The target is a nuclear transport factor 2 domain-containing protein from Mastigocoleus: MENFVPSTLQSEGINELTISRYFQTMNTGEFHLTAELFGESGVMYPPCGEAVVGGEAILNYLEKEAQGIKAYPRQSITGNTASGNSRFQVTGKVKTPWFGLNVLWDFALGENKEIISAKVKVLASPKGLLSIG

The starting design is a helical minibinder of 94 residues: NITIEEVEKIAYEVLKDLKFNKKELKEFVKFLKKDDKEFKKAFQKAQKNGSNPSLARFYGMGILYRAASKFKLSDDQLQKLFVKLKKKIKEKLQ

Computed backbone of the complex, before any changes:
Amino acid sequence: MENFVPSTLQSEGINELTISRYFQTMNTGEFHLTAELFGESGVMYPPCGEAVVGGEAILNYLEKEAQGIKAYPRQSITGNTASGNSRFQVTGKVKTPWFGLNVLWDFALGENKEIISAKVKVLASPKGLLSIG
Amino acid sequence: NITIEEVEKIAYEVLKDLKFNKKELKEFVKFLKKDDKEFKKAFQKAQKNGSNPSLARFYGMGILYRAASKFKLSDDQLQKLFVKLKKKIKEKLQ
Repeated sequence: MENFVPSTLQSEGINELTISRYFQTMNTGEFHLTAELFGESGVMYPPCGEAVVGGEAILNYLEKEAQGIKAYPRQSITGNTASGNSRFQVTGKVKTPWFGLNVLWDFALGENKEIISAKVKVLASPKGLLSIG
Repeated sequence: NITIEEVEKIAYEVLKDLKFNKKELKEFVKFLKKDDKEFKKAFQKAQKNGSNPSLARFYGMGILYRAASKFKLSDDQLQKLFVKLKKKIKEKLQ
């Protein structure tokens, strides 16, 4: 069974348009477009703080907390949640004007390709997806 | 507004929850201040143009992230430090 997601980046490793648009709009600072990728009750779990529910709250959070952040996805794999929704785990880096962080993004998408949840976890060291437990 | 010095103090308070030798912590803090001069200059420049809680948090997160890398903290340990940092910064600004 050779069904591993390749370690190559976006053009070869991230095939889901919603996920690609998440990173694209985050990186251009078009946070209203980022927020629109979430479903009506979609949830963002930031690396520090409480869950943010719904597009308006997500937009407000991103405008306040994510200015100047660039996301550089490097590896992704696909799977399913326990409820059967598509799941995408992405590792890479987030860069601020001052430093970079290793990050895991864990996305769940619904039937209409909307983001149901996006969880962001800061990793203490660089990791490949097969080493994340 | 919050100053660089206040953010550094908060980050070091958060680091005290870790079981470091006090000497090791002091040497690490001294090392970061020396090695982070370009980082500190960039933060000070941004602060002159208008500081906010997010800017202060990013500077403090940088300190905690380097500590986590040097002392090989787990991902969960680092996450807990970030949560504490954010909480303490919010309390300082209230």

The effects below come from structure prediction, so structures and outcomes alike are computed and may differ from real binding.

The target's site combines a hydrophobic patch (I69, W98, F99), a stretch of strand and loop (L101, N102, K121 to K127), the helical residues K64 and E65, and a loop from P47 to E50. At the start, binder F39 in helix 3 and L55 and F58 in helix 4 cover the patch, while binder R57 pairs with target E65. Helix 5 meets the region around target V122 and the P47 loop. Each trial changes the template, meaning the best design so far.

## Trial 1: positions 43, 55 and 61

F43->I/L55->M/M61->K gives a large predicted loss and is dropped. In the template, binder L55 rests on target W98, F43 grazes the same ring, and M61 lies at the edge of target F99 and L101. The variant cannot be placed reliably. A lysine beside these hydrophobic residues may be costly, but the three effects cannot be separated.

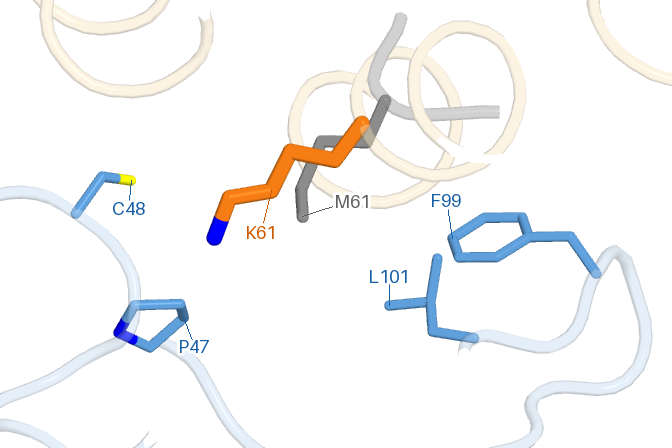
M61->K near target P47, C48, F99 and L101, with the old side chain gray, the new one orange and target residues blue. In every panel, a dashed line is a polar contact in that particular model; a bond that most other predictions lack is treated as absent in the text.

## Trial 2: position 76

With D76->K, predicted binding is weaker. Binder D76, in helix 5, forms a salt bridge with target K121. The variant's pose is uncertain, but reversing the charge plausibly turns attraction into repulsion. D76 stays.

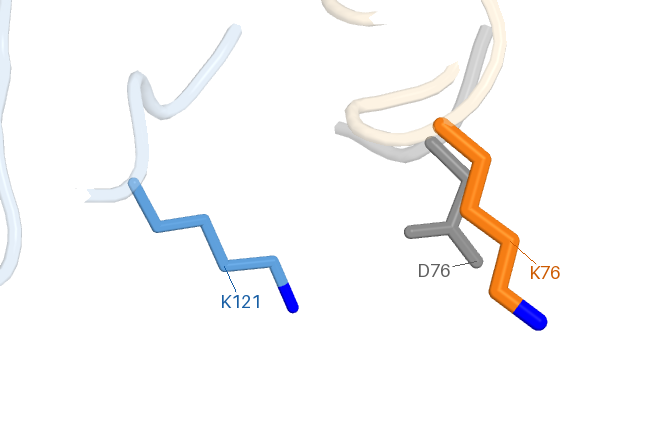
D76->K beside target K121.

## Trial 3: positions 39, 58 and 82

F39->V/F58->Y/F82->G is inferior by the score and is not kept. Binder F39 and F58 lie against target W98 and F99, and F82 against target V122. No dependable pose emerges. Two of the changes remove aromatic bulk, and glycine also tends to destabilize helices, so several explanations remain open.

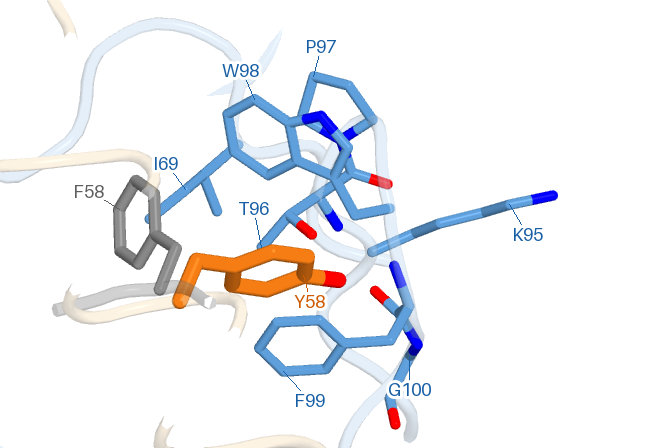
F58->Y, laid onto the template's pose, with target I69 and K95 to G100.

## Trial 4: position 39

F39->V alone leaves predicted binding about the same, so the template stands. The phenylalanine contacts target W98 and F99, whereas valine only brushes W98. Binder F43, one helical turn away, now settles against F99 and may compensate for the missing ring.

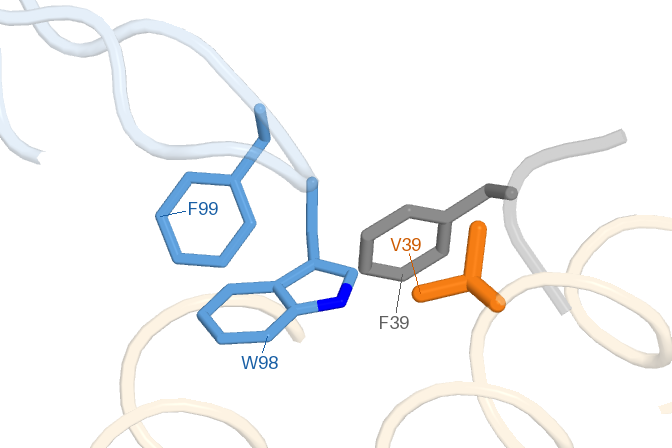
F39->V with target W98 and F99.

## Trial 5: position 42

A42->E brings a predicted loss, and alanine is retained. Binder A42, in helix 3, just reaches target W98. Where the glutamate goes is unclear, but a longer, charged side chain probably fits poorly beside this aromatic surface.

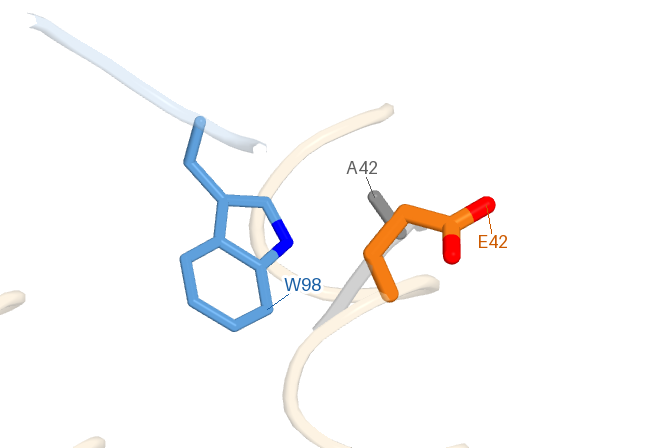
A42->E next to target W98.

## Trial 6: position 75

Predicted binding is weaker after D75->P, which is discarded. Binder D75 touches target L123, hydrogen bonds to the backbone of A124 and forms a salt bridge with K127. The variant has no reliable placement. Proline lacks the carboxylate needed for either polar interaction, a likely cause of the loss.

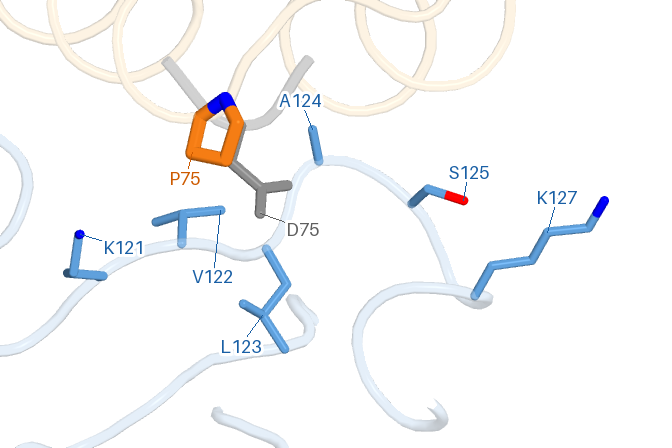
D75->P with target K121 to S125 and K127.

## Trial 7: position 58

F58->Y alone yields a predicted gain and enters the template. The phenylalanine sits against target I69, W98 and F99. Tyrosine instead contacts E65, I69 and T96 and hydrogen bonds to the backbone of E65, suggesting that a ring with a polar group suits this spot. Elsewhere, binder I4 meets target W98, A42 meets target F99, and K45 bonds to the backbone of target P97.

Since neither F39->V nor F58->Y hurts alone, F82->G becomes the main suspect in trial 3.

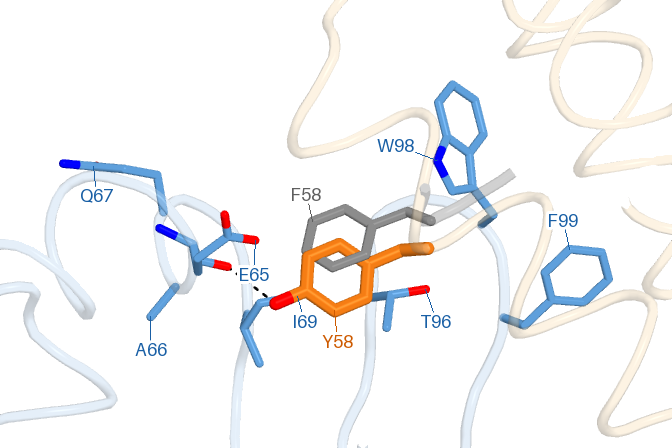
F58->Y among target E65, I69, T96, W98 and F99.

## Trial 8: position 45

K45->R is inferior by the score, so lysine remains in helix 3. Both side chains lean on target W98, but arginine loses the hydrogen bond to the backbone of P97. Binder F39 and A42 also leave target F99, and I4 leaves W98, although Y58 and Y65 gain contacts. Keeping the charge apparently does not preserve the fit.

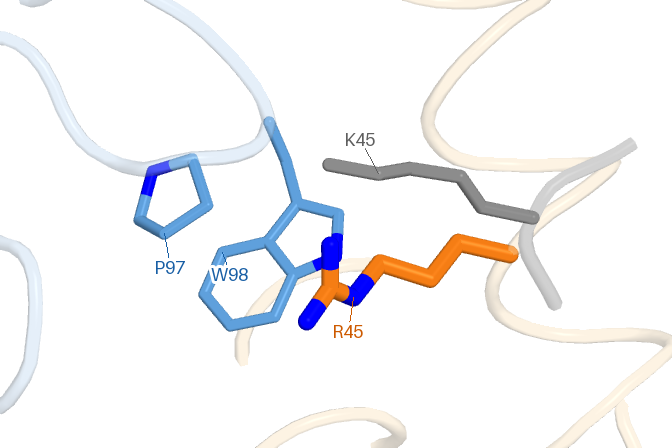
K45->R near target P97 and W98, with the old binder laid onto the new pose.

## Trial 9: positions 38, 57 and 58

E38->L/R57->E/Y58->F makes predicted binding much weaker and is set aside. In the template, binder E38 bonds to the backbone of target G100, R57 pairs with target E65, and Y58 bonds to that glutamate's backbone. The new pose is unresolved, but none of the replacements can make the same polar interaction, and E57 may repel E65.

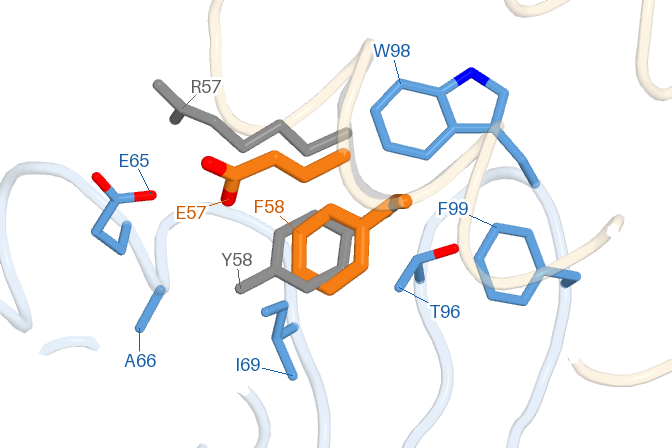
Y58->F and R57->E with target E65, I69, T96, W98 and F99.

## Trial 10: positions 8, 58 and 62

E8->N/Y58->W/G62->Y is superior by the score, and all three changes carry forward. Binder W58 keeps the hydrogen bond to the backbone of target E65 while spanning I69, T96, W98 and F99. An indole offers both a hydrogen bond donor and a broad nonpolar face.

One turn along helix 4, Y62 presses on target F99, which glycine scarcely reaches. Position 8, in helix 1, has no lasting target contact either way. Binder M61 gains target P47, while E38 releases target F99 and G100. The added aromatic surface probably helps, though no change is isolated.

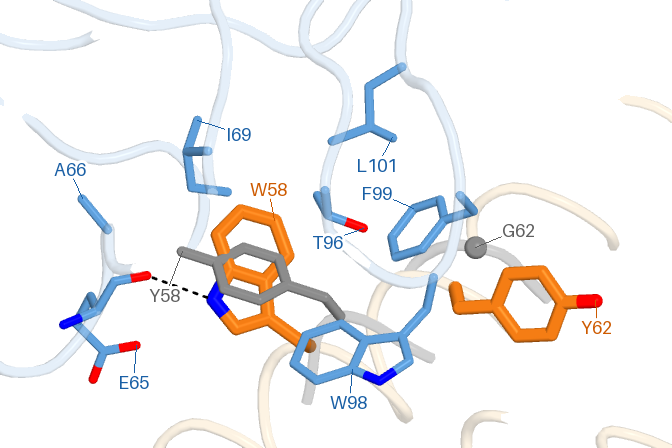
Y58->W and G62->Y with target E65, I69, T96, W98, F99 and L101.

## Trial 11: positions 55, 75 and 82

A large predicted loss follows L55->Y/D75->E/F82->K, leaving the template as it is. Binder L55 contacts target W98, D75 holds target A124 and K127, and F82 covers target C48 and V122. Without a trustworthy pose, the causes are conjecture: tyrosine may crowd W98, glutamate may overreach, and lysine brings charge to a nonpolar contact.

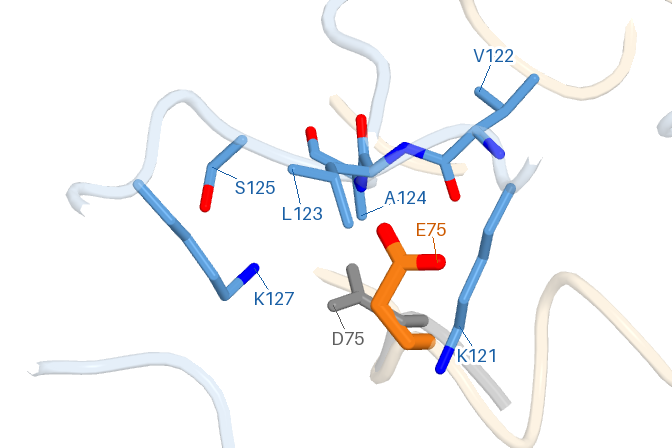
D75->E, laid onto the template's pose, with target K121 to S125 and K127.

## Trial 12: position 38

E38->V is about level by the score and is not adopted. In this template, binder E38 only skims target W98, and valine does likewise. With its bond to target G100 already gone, this helix 3 position seems to have little to lose.

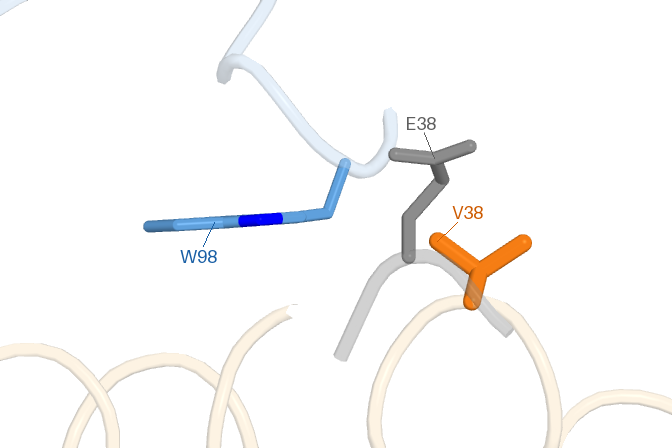
E38->V beside target W98.

## Trial 13: position 62

Y62->F weakens predicted binding, so tyrosine stays. Either ring lies against target F99, but in the variant binder W58 loses target W98, and Y65 loses its bond to the backbone of target N102. The hydroxyl has no evident partner on the target, so its contribution may be indirect.

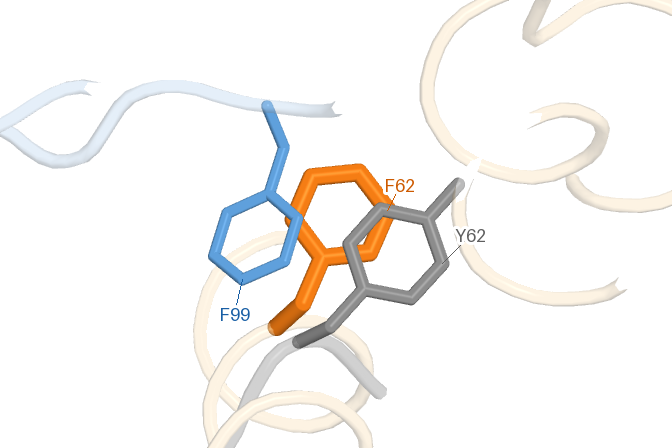
Y62->F against target F99.

## Trial 14: positions 46, 49 and 86

With A46->I/N49->T/K86->Q, predicted binding is stronger, and this becomes the template. Neither binder A46 nor N49 holds a steady target contact. Now I46, in helix 3, reaches target W98 and F99, and T49, in the following loop, hydrogen bonds to W98. Binder A42 and K45 also engage this patch as F39 withdraws.

In helix 5, Q86 keeps the lysine's contact with target G49 but gives up C48, and binder K90 gains a salt bridge with target E50. Either region could account for the gain.

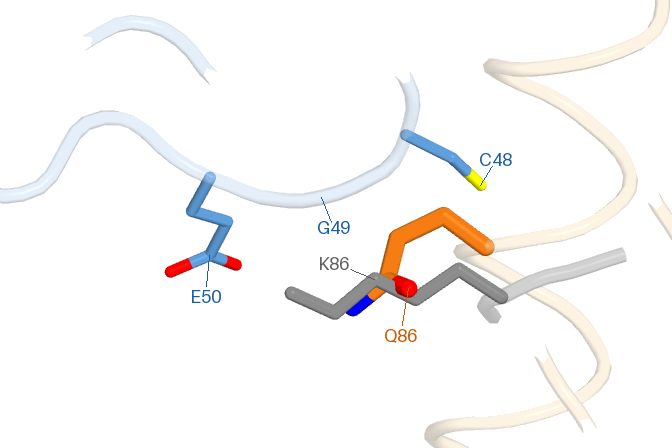
K86->Q with target C48, G49 and E50.

## Trial 15: position 78

L78->W is far inferior by the score and is dropped. Binder L78, in helix 5, fits against target V122 and A124. The variant finds no convincing pose, plausibly because this space is too small for an indole.

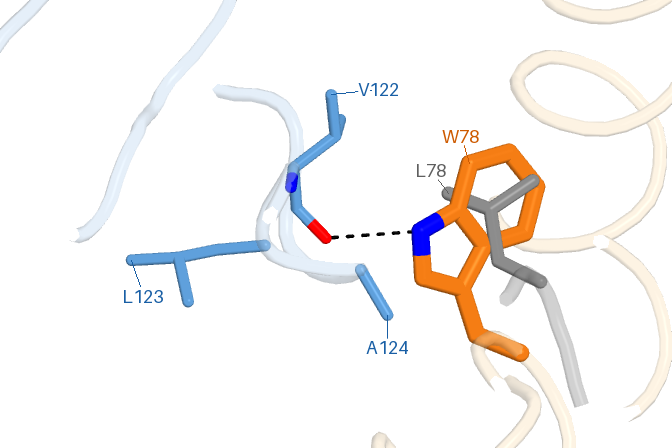
L78->W with target V122, L123 and A124.

## Trial 16: positions 54, 61 and 62

S54->Y/M61->L/Y62->L produces a large predicted loss, and none of it is kept. Binder Y54 makes fuller contact with target E65 than serine does, and L62 still meets target F99. However, L61 gives up methionine's packing against target P47 and C48 and only grazes V122. Binder W58 also loses target L101 and its bond to the E65 backbone. Together, the changes appear to unsettle helix 4.

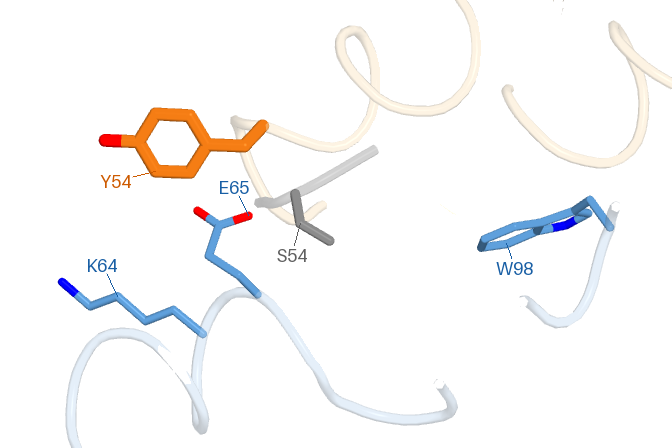
S54->Y near target K64, E65 and W98.

## Trial 17: position 82

Predicted binding is much weaker with F82->R, so phenylalanine remains. Arginine trades the ring's packing against target C48 and V122 for a hydrogen bond to the backbone of P47. Other contacts shift too, with binder M61 leaving P47. A need for hydrophobic bulk would explain this result and fits the losses in trials containing glycine or lysine here.

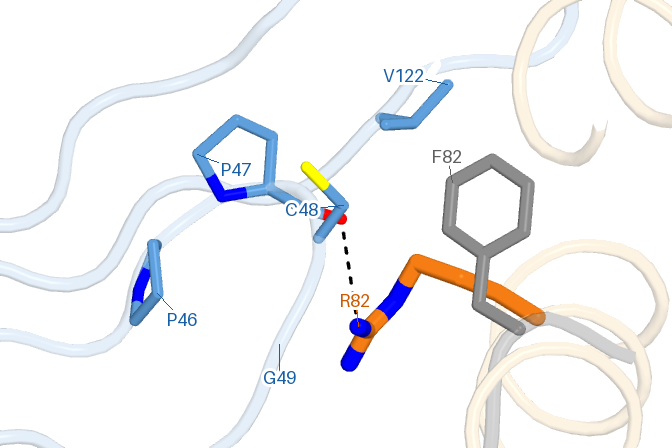
F82->R with target P46 to G49 and V122.

## Trial 18: position 50

G50->K gives a predicted gain and is kept. This binder loop position makes no persistent contact with the target as either glycine or lysine, so the contacts do not explain the result.

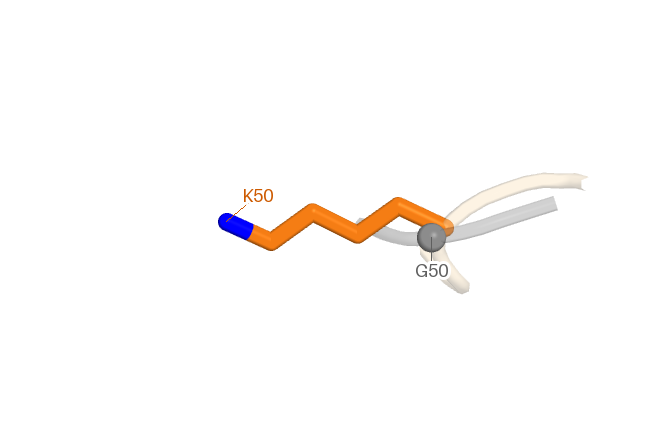
G50->K, with no target residue close enough to be drawn.

## The resulting design

The best design comes from trial 18 and is far superior to the start by the score, with a confidently predicted interface. It carries E8->N/A46->I/N49->T/G50->K/F58->W/G62->Y/K86->Q.

Its sequence is: NITIEEVNKIAYEVLKDLKFNKKELKEFVKFLKKDDKEFKKAFQKIQKTKSNPSLARWYGMYILYRAASKFKLSDDQLQKLFVKLQKKIKEKLQ

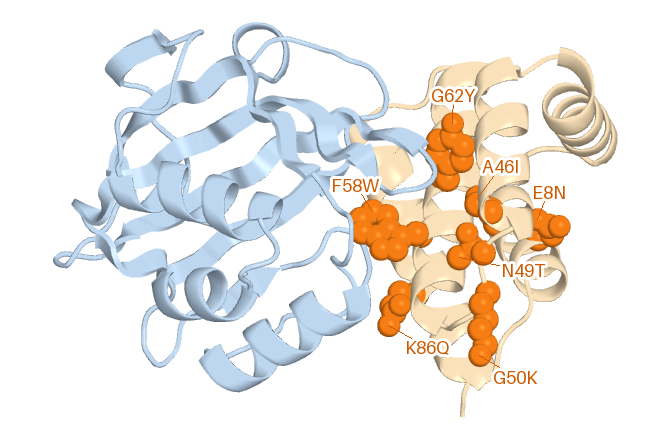
The whole final complex, with the target pale blue, the binder pale orange and side chains that differ from the start as orange spheres.

## What the target wants

The predictions favor broad hydrophobic coverage of target W98 and F99. Binder position 58 does best with a large aromatic that can also hydrogen bond to the backbone of target E65, and position 62 prefers tyrosine to phenylalanine. Binder A42, K45, I46 and L55 surround the patch, with T49 adding a hydrogen bond.

Around target V122 and C48, the favored design has a leucine at binder position 78, a nonpolar ring at 82, methionine at 61 and tyrosine at 65, the last untested. It also keeps acids at binder positions 75 and 76, near target K127 and K121, and bases at 57 and 90, opposite target E65 and E50.

The predictions argue against glutamate at binder position 42, arginine at 45, proline at 75, charge reversal at 76, tryptophan at 78 and a positive charge in place of F82. Replacements at 55, 57 and 61 deserve caution, although they appear only in combined changes.